Tuning a minibinder against a bacterial thioredoxin

The starting design is a 93-residue helical minibinder that rests its third and fourth helices on a thioredoxin from Bacteroidia.

Target: MLYTNLNHIESAEEYARILNENENVTIICGRMGPLCIPVYRIAEELEQKYSHVKIYDMEYDNPESYFFHALPEVQNLMEIPFTIYYKNGEVVKATAGLQTKNQIIAILDKEFAAPVNA

Starting design: SKEELRKIIREALKKIKPKNEEEVEEKMLKLLEKFLKELEGIGEDDKRAISKLVYKSIEIIRKALAKMNVKISQGLLLVVLIAAARLHYAERQ

Predicted complex (target, then binder):
């Protein structure tokens, strides 16, 4: 169980539904270890500022997280958490390991620009 | 069953709204039947193998539909293929 304030994905069906129903999605697949926790805390903060982005986490050890492991974009990534960014159901960016807040902000701004004249 | 697969496909086609809906439906049906045939050798508990086949099938279906000028997202194909796999395993119990 991930001890975060993020919404949790627990099944393959839920994963597929989230990607199908939401335009801008970020999924963090990891554990409650020292490389993952800071990324979850950054995501919790940014979720409040990026209302047009849906942010979820999923346990790395969940048997159905193999959908993340099987992604072509993560085949060469060596460290958890896997942070995967989807636009309209397509992977647009994938990163591994610890990231800074500014690194995550840069990706969110580049891939998920806020609607103009919102 | 074939009719249940058609229902899964028709739900996906409501989101795509292709010009040649019937032609796309028949193409997707054939590709889903091929996916399910390959799934026959994979147990329901082998989530890793199922996932690999699903992503392989997504690539095949997207390429086939692109030749028909139809774009379909990975997310929507995940919905379709996971539903088809659930149907497959439910019918074999």
């Amino acid at each position: 169980m991930l001890y975060t304030n993020l919404n949790h994905i627990e099944s393959a069906e839920e994963y597929a539904r989230i990607l199908n129903e939401n335009e801008n999605v970020t999924i963090i697949c990891g554990r409650m270890g020292p490389l993952c926790i800071p990324v979850y805390r950054i995501a919790e903060e940014l979720e409040q500022k990026y209302s047009h982005v849906k942010i979820y986490d999923m346990e790395y050890d969940n048997p159905e997280s193999y959908f993340f492991h099987a992604l072509p974009e993560v085949q060469n990534l060596m460290e958890i958490p896997f942070t995967i960014y989807y636009k309209n159901g397509e992977v647009v960016k994938a990163t591994a390991g610890l990231q800074t807040k500014n690194q995550i902000i840069a990706i969110l701004d580049k891939e998920f620009a806020a609607p103009v004249n919102a | 069953s074939k009719e249940e697969l058609r229902k899964i496909i028709r739900e996906a086609l409501k989101k795509i709204k292709p010009k040649n809906e019937e032609e796309v439906e028949e193409k997707m049906l054939k590709l889903l039947e091929k996916f399910l045939k390959e799934l026959e050798g994979i147990g329901e508990d082998d989530k890793r193998a199922i996932s690999k086949l699903v992503y392989k099938s997504i690539e095949i279906i997207r390429k086939a539909l692109a030749k028909m000028n139809v774009k379909i997202s990975q997310g929507l194909l995940l919905v379709v293929l996971i539903a088809a796999a659930r149907l497959h395993y439910a019918e074999r119990q």

The binder's S51, V54, Y55, L78 and I82 surround the target's F67, while its K47, R62 and R86 form salt bridges with the target's E64, E90 and E13, respectively. Every structure and outcome here is computed, and none has been measured. Each trial mutates the best binder so far, called the template.

How does Y55→R change predicted affinity? It lowers it, and no reliable pose emerges. The tyrosine on helix 3 hydrogen-bonds to the backbone of target F67 and lies against F67, A70 and L71. A flexible, charged arginine probably covers this greasy patch poorly.

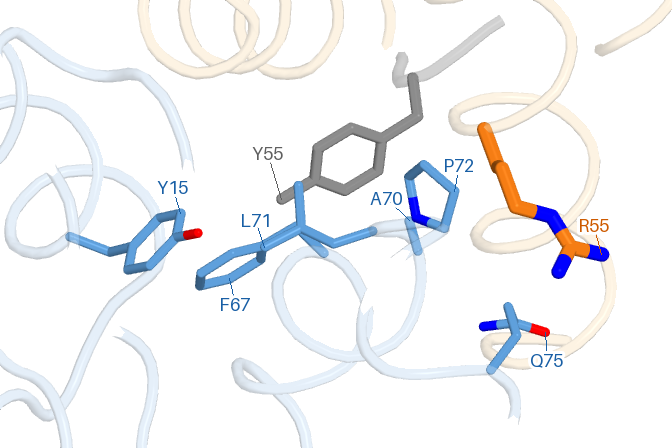
Y55→R near target F67, A70 and L71, with the old side chain gray, the new one orange and target residues blue. Only one of the repeated predictions is pictured each time, with dashes for its possible hydrogen bonds; the description keeps to bonds found in a majority of the models.

Do K34→E, K47→M and G75→A together favor the complex? They are predicted to disfavor it strongly, leaving its geometry uncertain. K34 has no steady target contact, K47 pairs with target E64, and G75 shares a backbone hydrogen bond with target G89. The trial cannot separate their effects.

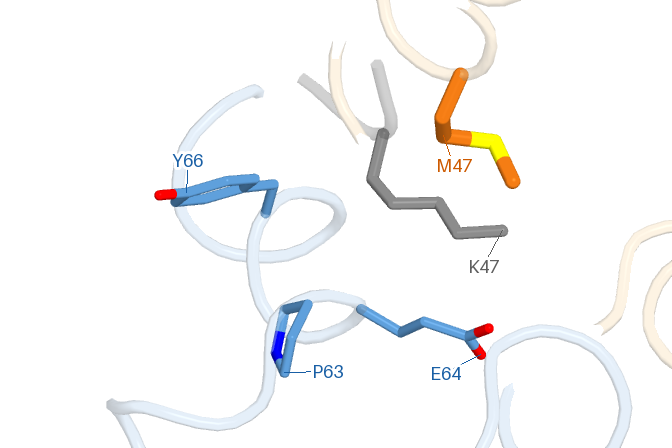
K47→M near target P63, E64 and Y66, overlaid on the template's pose.

What is the expected outcome of K47→N, Q74→F and L78→I? Binding is likely impaired, and the docking is unclear. Asparagine cannot keep the salt bridge to target E64, phenylalanine adds bulk beside E90, and isoleucine reshapes a side chain touching Y15, A16 and F67. Any could be responsible.

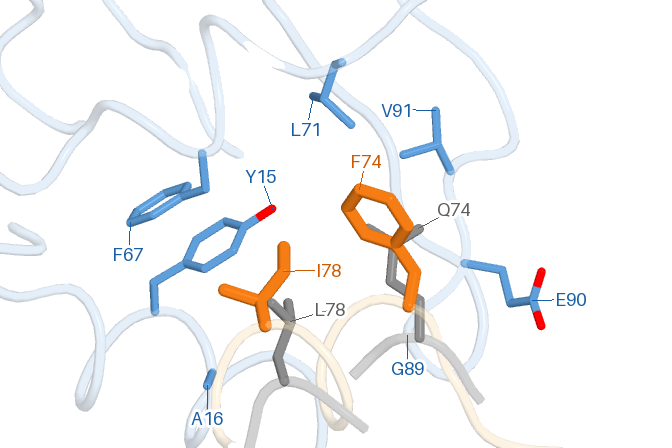
L78→I and Q74→F near target Y15, A16, F67 and E90.

Would you expect S51→L to help engage the target? No, it should hinder engagement badly, and the model finds no convincing placement. The serine sits against target Y66 and F67, where there may be too little room for leucine.

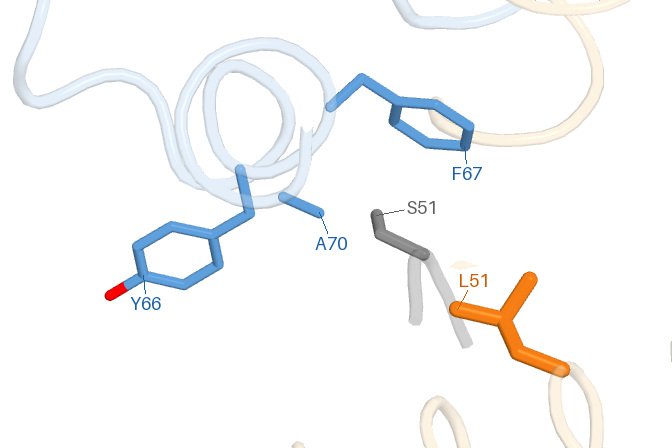
S51→L beside target Y66, F67 and A70, overlaid on the template's pose.

Is K47→M alone a mutation you would regret ordering? No, it improves predicted binding and becomes the template. Methionine gives up the salt bridge but lies along target P63, E64, Y66 and F67. The binder's R86 now pairs with target E64, and its S51 hydrogen-bonds to the target's Y66 backbone. A long nonpolar chain apparently suits this ring-lined surface.

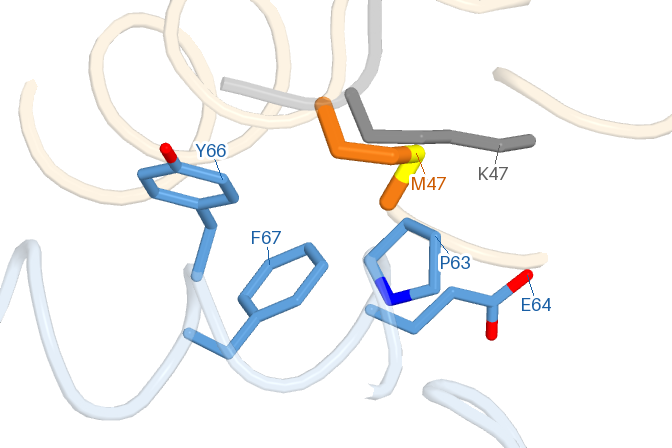
K47→M beside target P63, E64, Y66 and F67.

Would M47→V with V79→I hurt the binder's grip? Yes, the model suggests it weakens. Valine keeps target P63, Y66 and F67 but no longer reaches E64, while isoleucine retains the contacts with A16 and N20. Shorter reach at 47 is a plausible but unisolated cause.

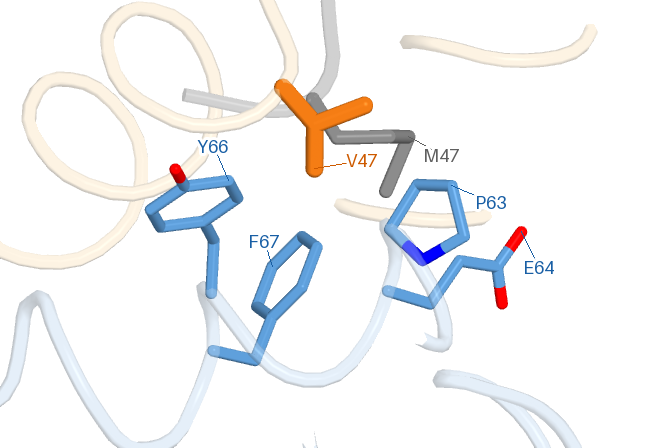
M47→V beside target P63, E64, Y66 and F67.

How would a version carrying G75→A, L78→F and I82→D compare? Its predicted affinity is far lower, with no dependable pose. Two mutations add bulk along helix 4, near target G89 and A16. The third puts an acid against target A12, E13 and F67, which is probably costly, though all three may contribute.

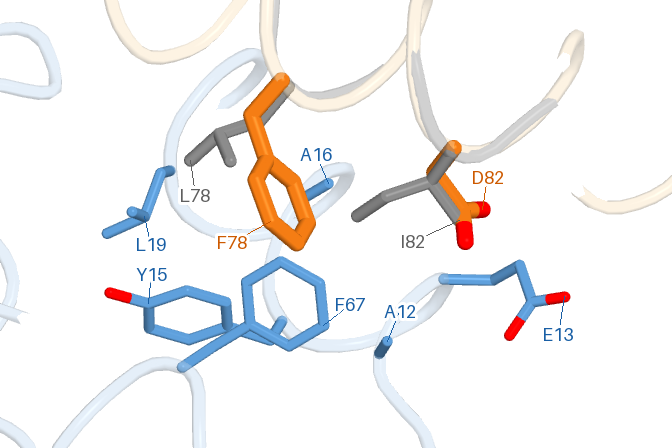
L78→F and I82→D near target A12, E13, A16 and F67, overlaid on the template's pose.

Is complex formation favored by R86→E? It is heavily disfavored in the model, which cannot settle on an arrangement. The arginine on helix 4 bridges target E13 and E64, so reversing its charge presumably turns attraction into repulsion.

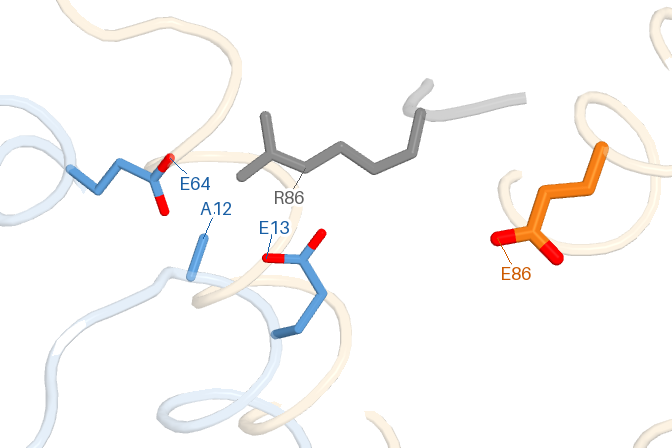
R86→E near target E13 and E64, overlaid on the template's pose.

What should come of S73→T with Q74→L? Predicted binding improves greatly, and both enter the template. Threonine only grazes the target's N88–E90 stretch, and leucine keeps the backbone hydrogen bond to E90. The binder's S51 and Y55 even lose hydrogen bonds to target Y66 and Y15. Leucine may suit the neighborhood of target L71, but the contacts do not explain the gain.

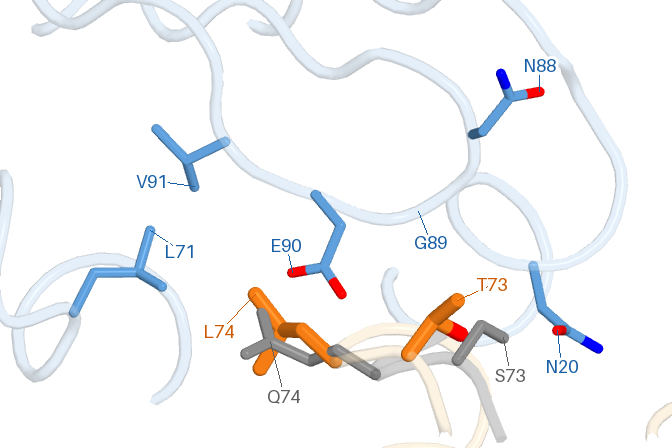
Q74→L and S73→T near target L71, N88, G89 and E90.

Should G75→A on its own help engagement? No, it is expected to hinder it severely, and the pose becomes unreliable. Glycine brings helix 4 close enough to hydrogen-bond with the backbone of target G89. In this template, even a methyl group may crowd that approach.

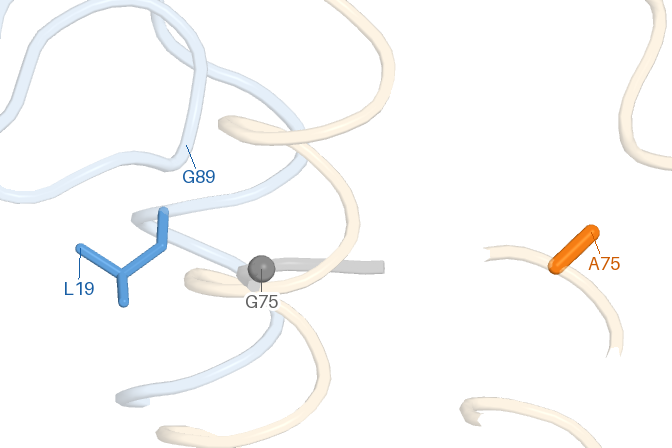
G75→A near target L19 and G89, overlaid on the template's pose.

Would you regret ordering K19→P? Not really, as predicted binding is about unchanged, and the template stays. Neither residue makes a steady target contact from this binder loop.

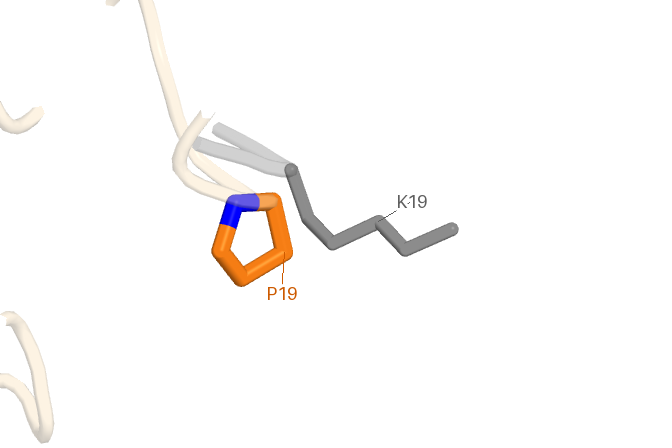
K19→P, with no target residue close enough to draw.

Would V54→A loosen the binder's hold? No, it is predicted to tighten it, and the mutation is kept. Alanine only brushes target F67, where valine pressed against it, but the binder's M47 gains contact with F67 and its Y55 with target P72. Trimming this side chain may let helix 3 settle more closely.

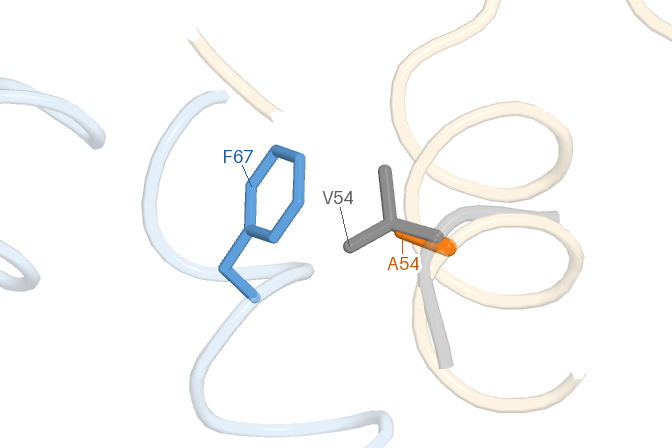
V54→A beside target F67.

Where does affinity land with G75→A and I82→V? It is computed to fall far below the template's, with no trustworthy pose. Valine shortens a side chain touching target A12, E13 and F67. However, G75→A has already caused a similar loss alone, so little can be concluded about valine.

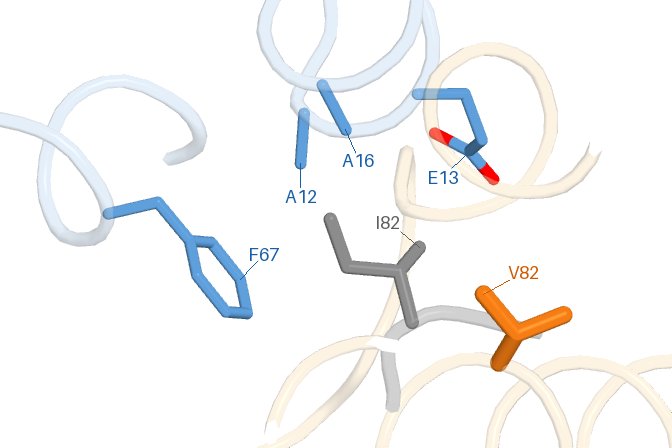
I82→V near target A12, E13 and F67, overlaid on the template's pose.

Do A54→V and L74→E favor the complex? They are predicted to disfavor it sharply, and its geometry is left in doubt. The first undoes the helpful trimming beside target F67. The second places an acid near target E90, where like charges may repel.

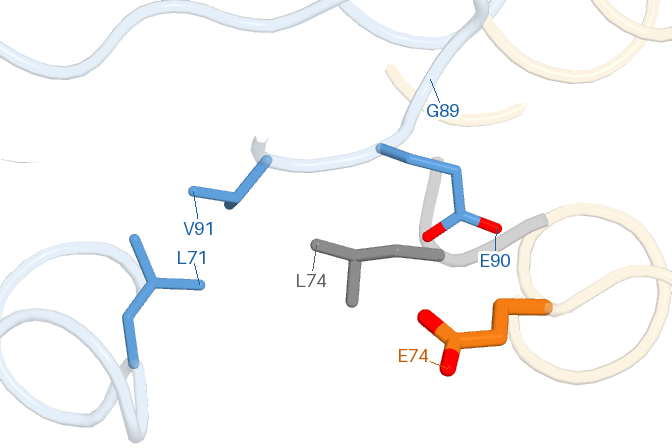
L74→E near target L71, G89 and E90, overlaid on the template's pose.

What is the likely result of L36→Q, G75→A and L76→A? Predicted binding improves, and all three join the template. A75 nestles against target L19, N20 and G89 and preserves the backbone hydrogen bond. A76 only skims target N20, which leucine rested on, and position 36 makes no steady target contact. Shrinking 76 may make room for the methyl at 75, although Q36 could also matter.

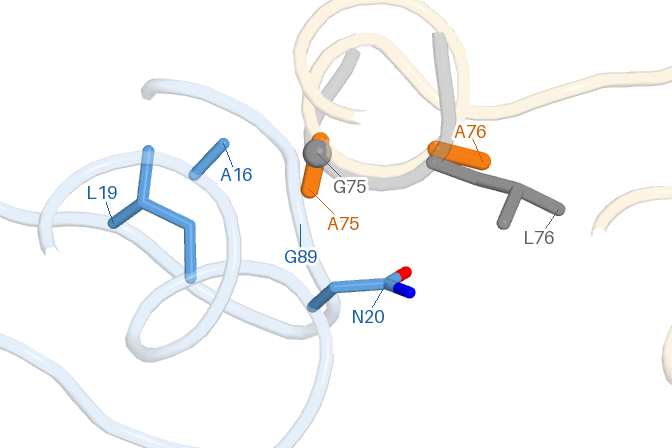
G75→A and L76→A near target A16, L19, N20 and G89.

Would you expect A54→F to aid engagement? No, it should hinder it greatly. The new ring does meet target F67, but the binder's K15 loses a hydrogen bond to target N20, its M47 leaves P63 and its T73 leaves G89. The extra bulk seems to shift the whole binder.

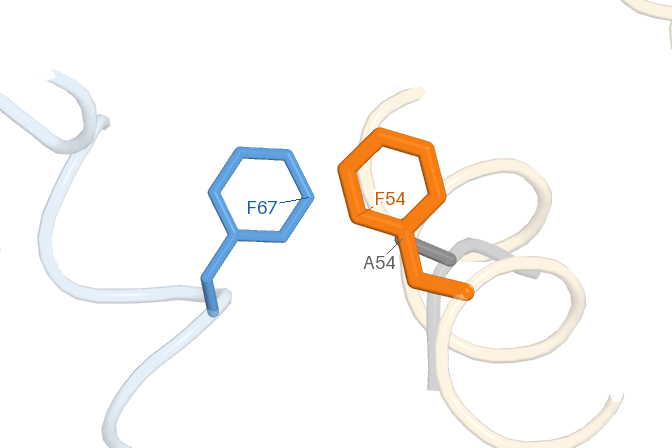
A54→F beside target F67.

Would ordering K15→A, S51→E and R86→G be a cause for regret? Probably, since predicted binding gets much worse and no clear pose remains. Alanine cannot make the lysine's hydrogen bond to target N20, glutamate brings bulk and charge against Y66 and F67, and glycine abandons the salt bridges to E13 and E64. Their individual costs are unknown.

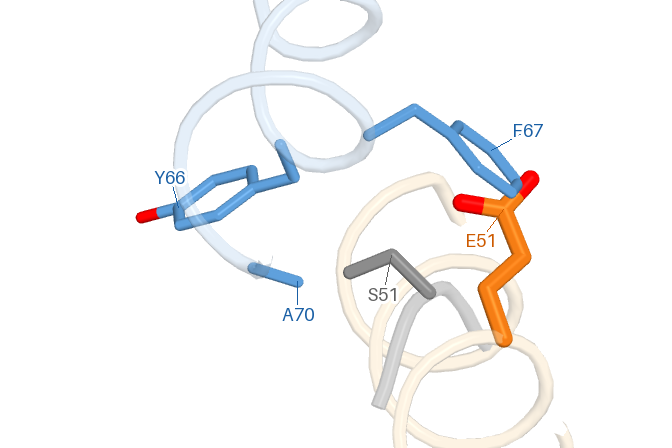
S51→E beside target Y66, F67 and A70, overlaid on the template's pose.

Would D45→G hurt the grip? No, modelled binding holds steady, and the template is retained. This loop position ahead of helix 3 has no steady target contact with either residue.

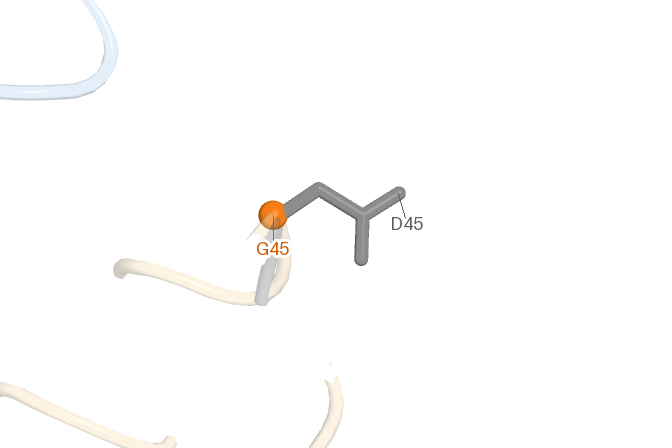
D45→G, with no target residue near enough to show.

How would a version with R62→K, T73→S and L74→M compare? Its predicted affinity is roughly the same, so it is not adopted. Lysine keeps the salt bridge to target E90, and serine still touches G89. Methionine reaches target L71 and Y86 and keeps the backbone bond to E90, but loses the one to G89. The binder's K15 also lets go of target N20, so gains and losses may cancel.

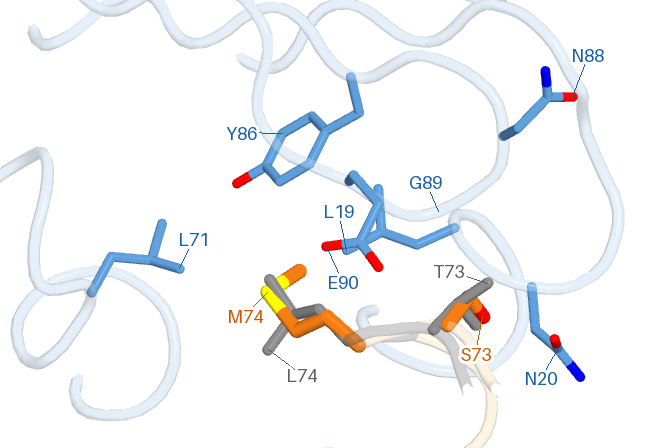
L74→M and T73→S near target L71, Y86, G89 and E90.

The best design overall carries L36→Q, K47→M, V54→A, S73→T, Q74→L, G75→A and L76→A. It is predicted to bind far better than the starting design, with a confidently modelled interface.

Final design: SKEELRKIIREALKKIKPKNEEEVEEKMLKLLEKFQKELEGIGEDDMRAISKLAYKSIEIIRKALAKMNVKITLAALLVVLIAAARLHYAERQ

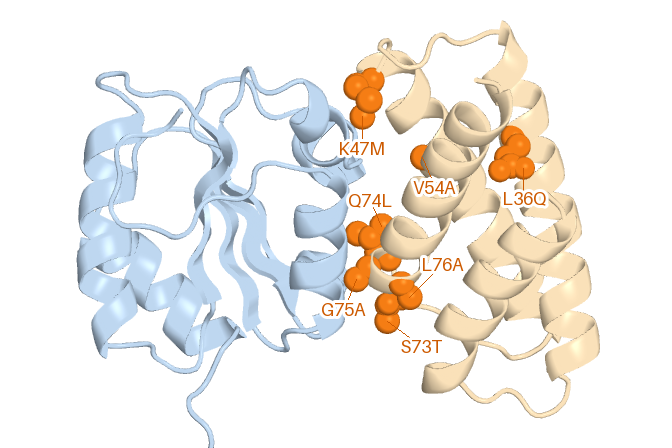
The final complex, with the target pale blue, the binder pale orange and side chains that differ from the start as orange spheres.

The predictions favor a close, largely nonpolar fit around the target's Y66 and F67. On the binder, that means methionine at 47, small residues at 51 and 54, and tyrosine at 55. L78, V79 and I82 cover the target's A12–N20 helix, though they were never varied alone. At the edges, the favored designs keep arginine at 86 for target E13 and E64, and a positive residue at 62 for E90.

Beside the target's G89 and E90, the predictions favor backbone hydrogen bonds and leucine or methionine at binder position 74. Alanine at 75 is favored only in company with Q36 and A76, and glycine fares better otherwise. They argue against bulk at 51 or 54, arginine at 55 and an acid at 86, and less conclusively against acids at 51, 74 and 82.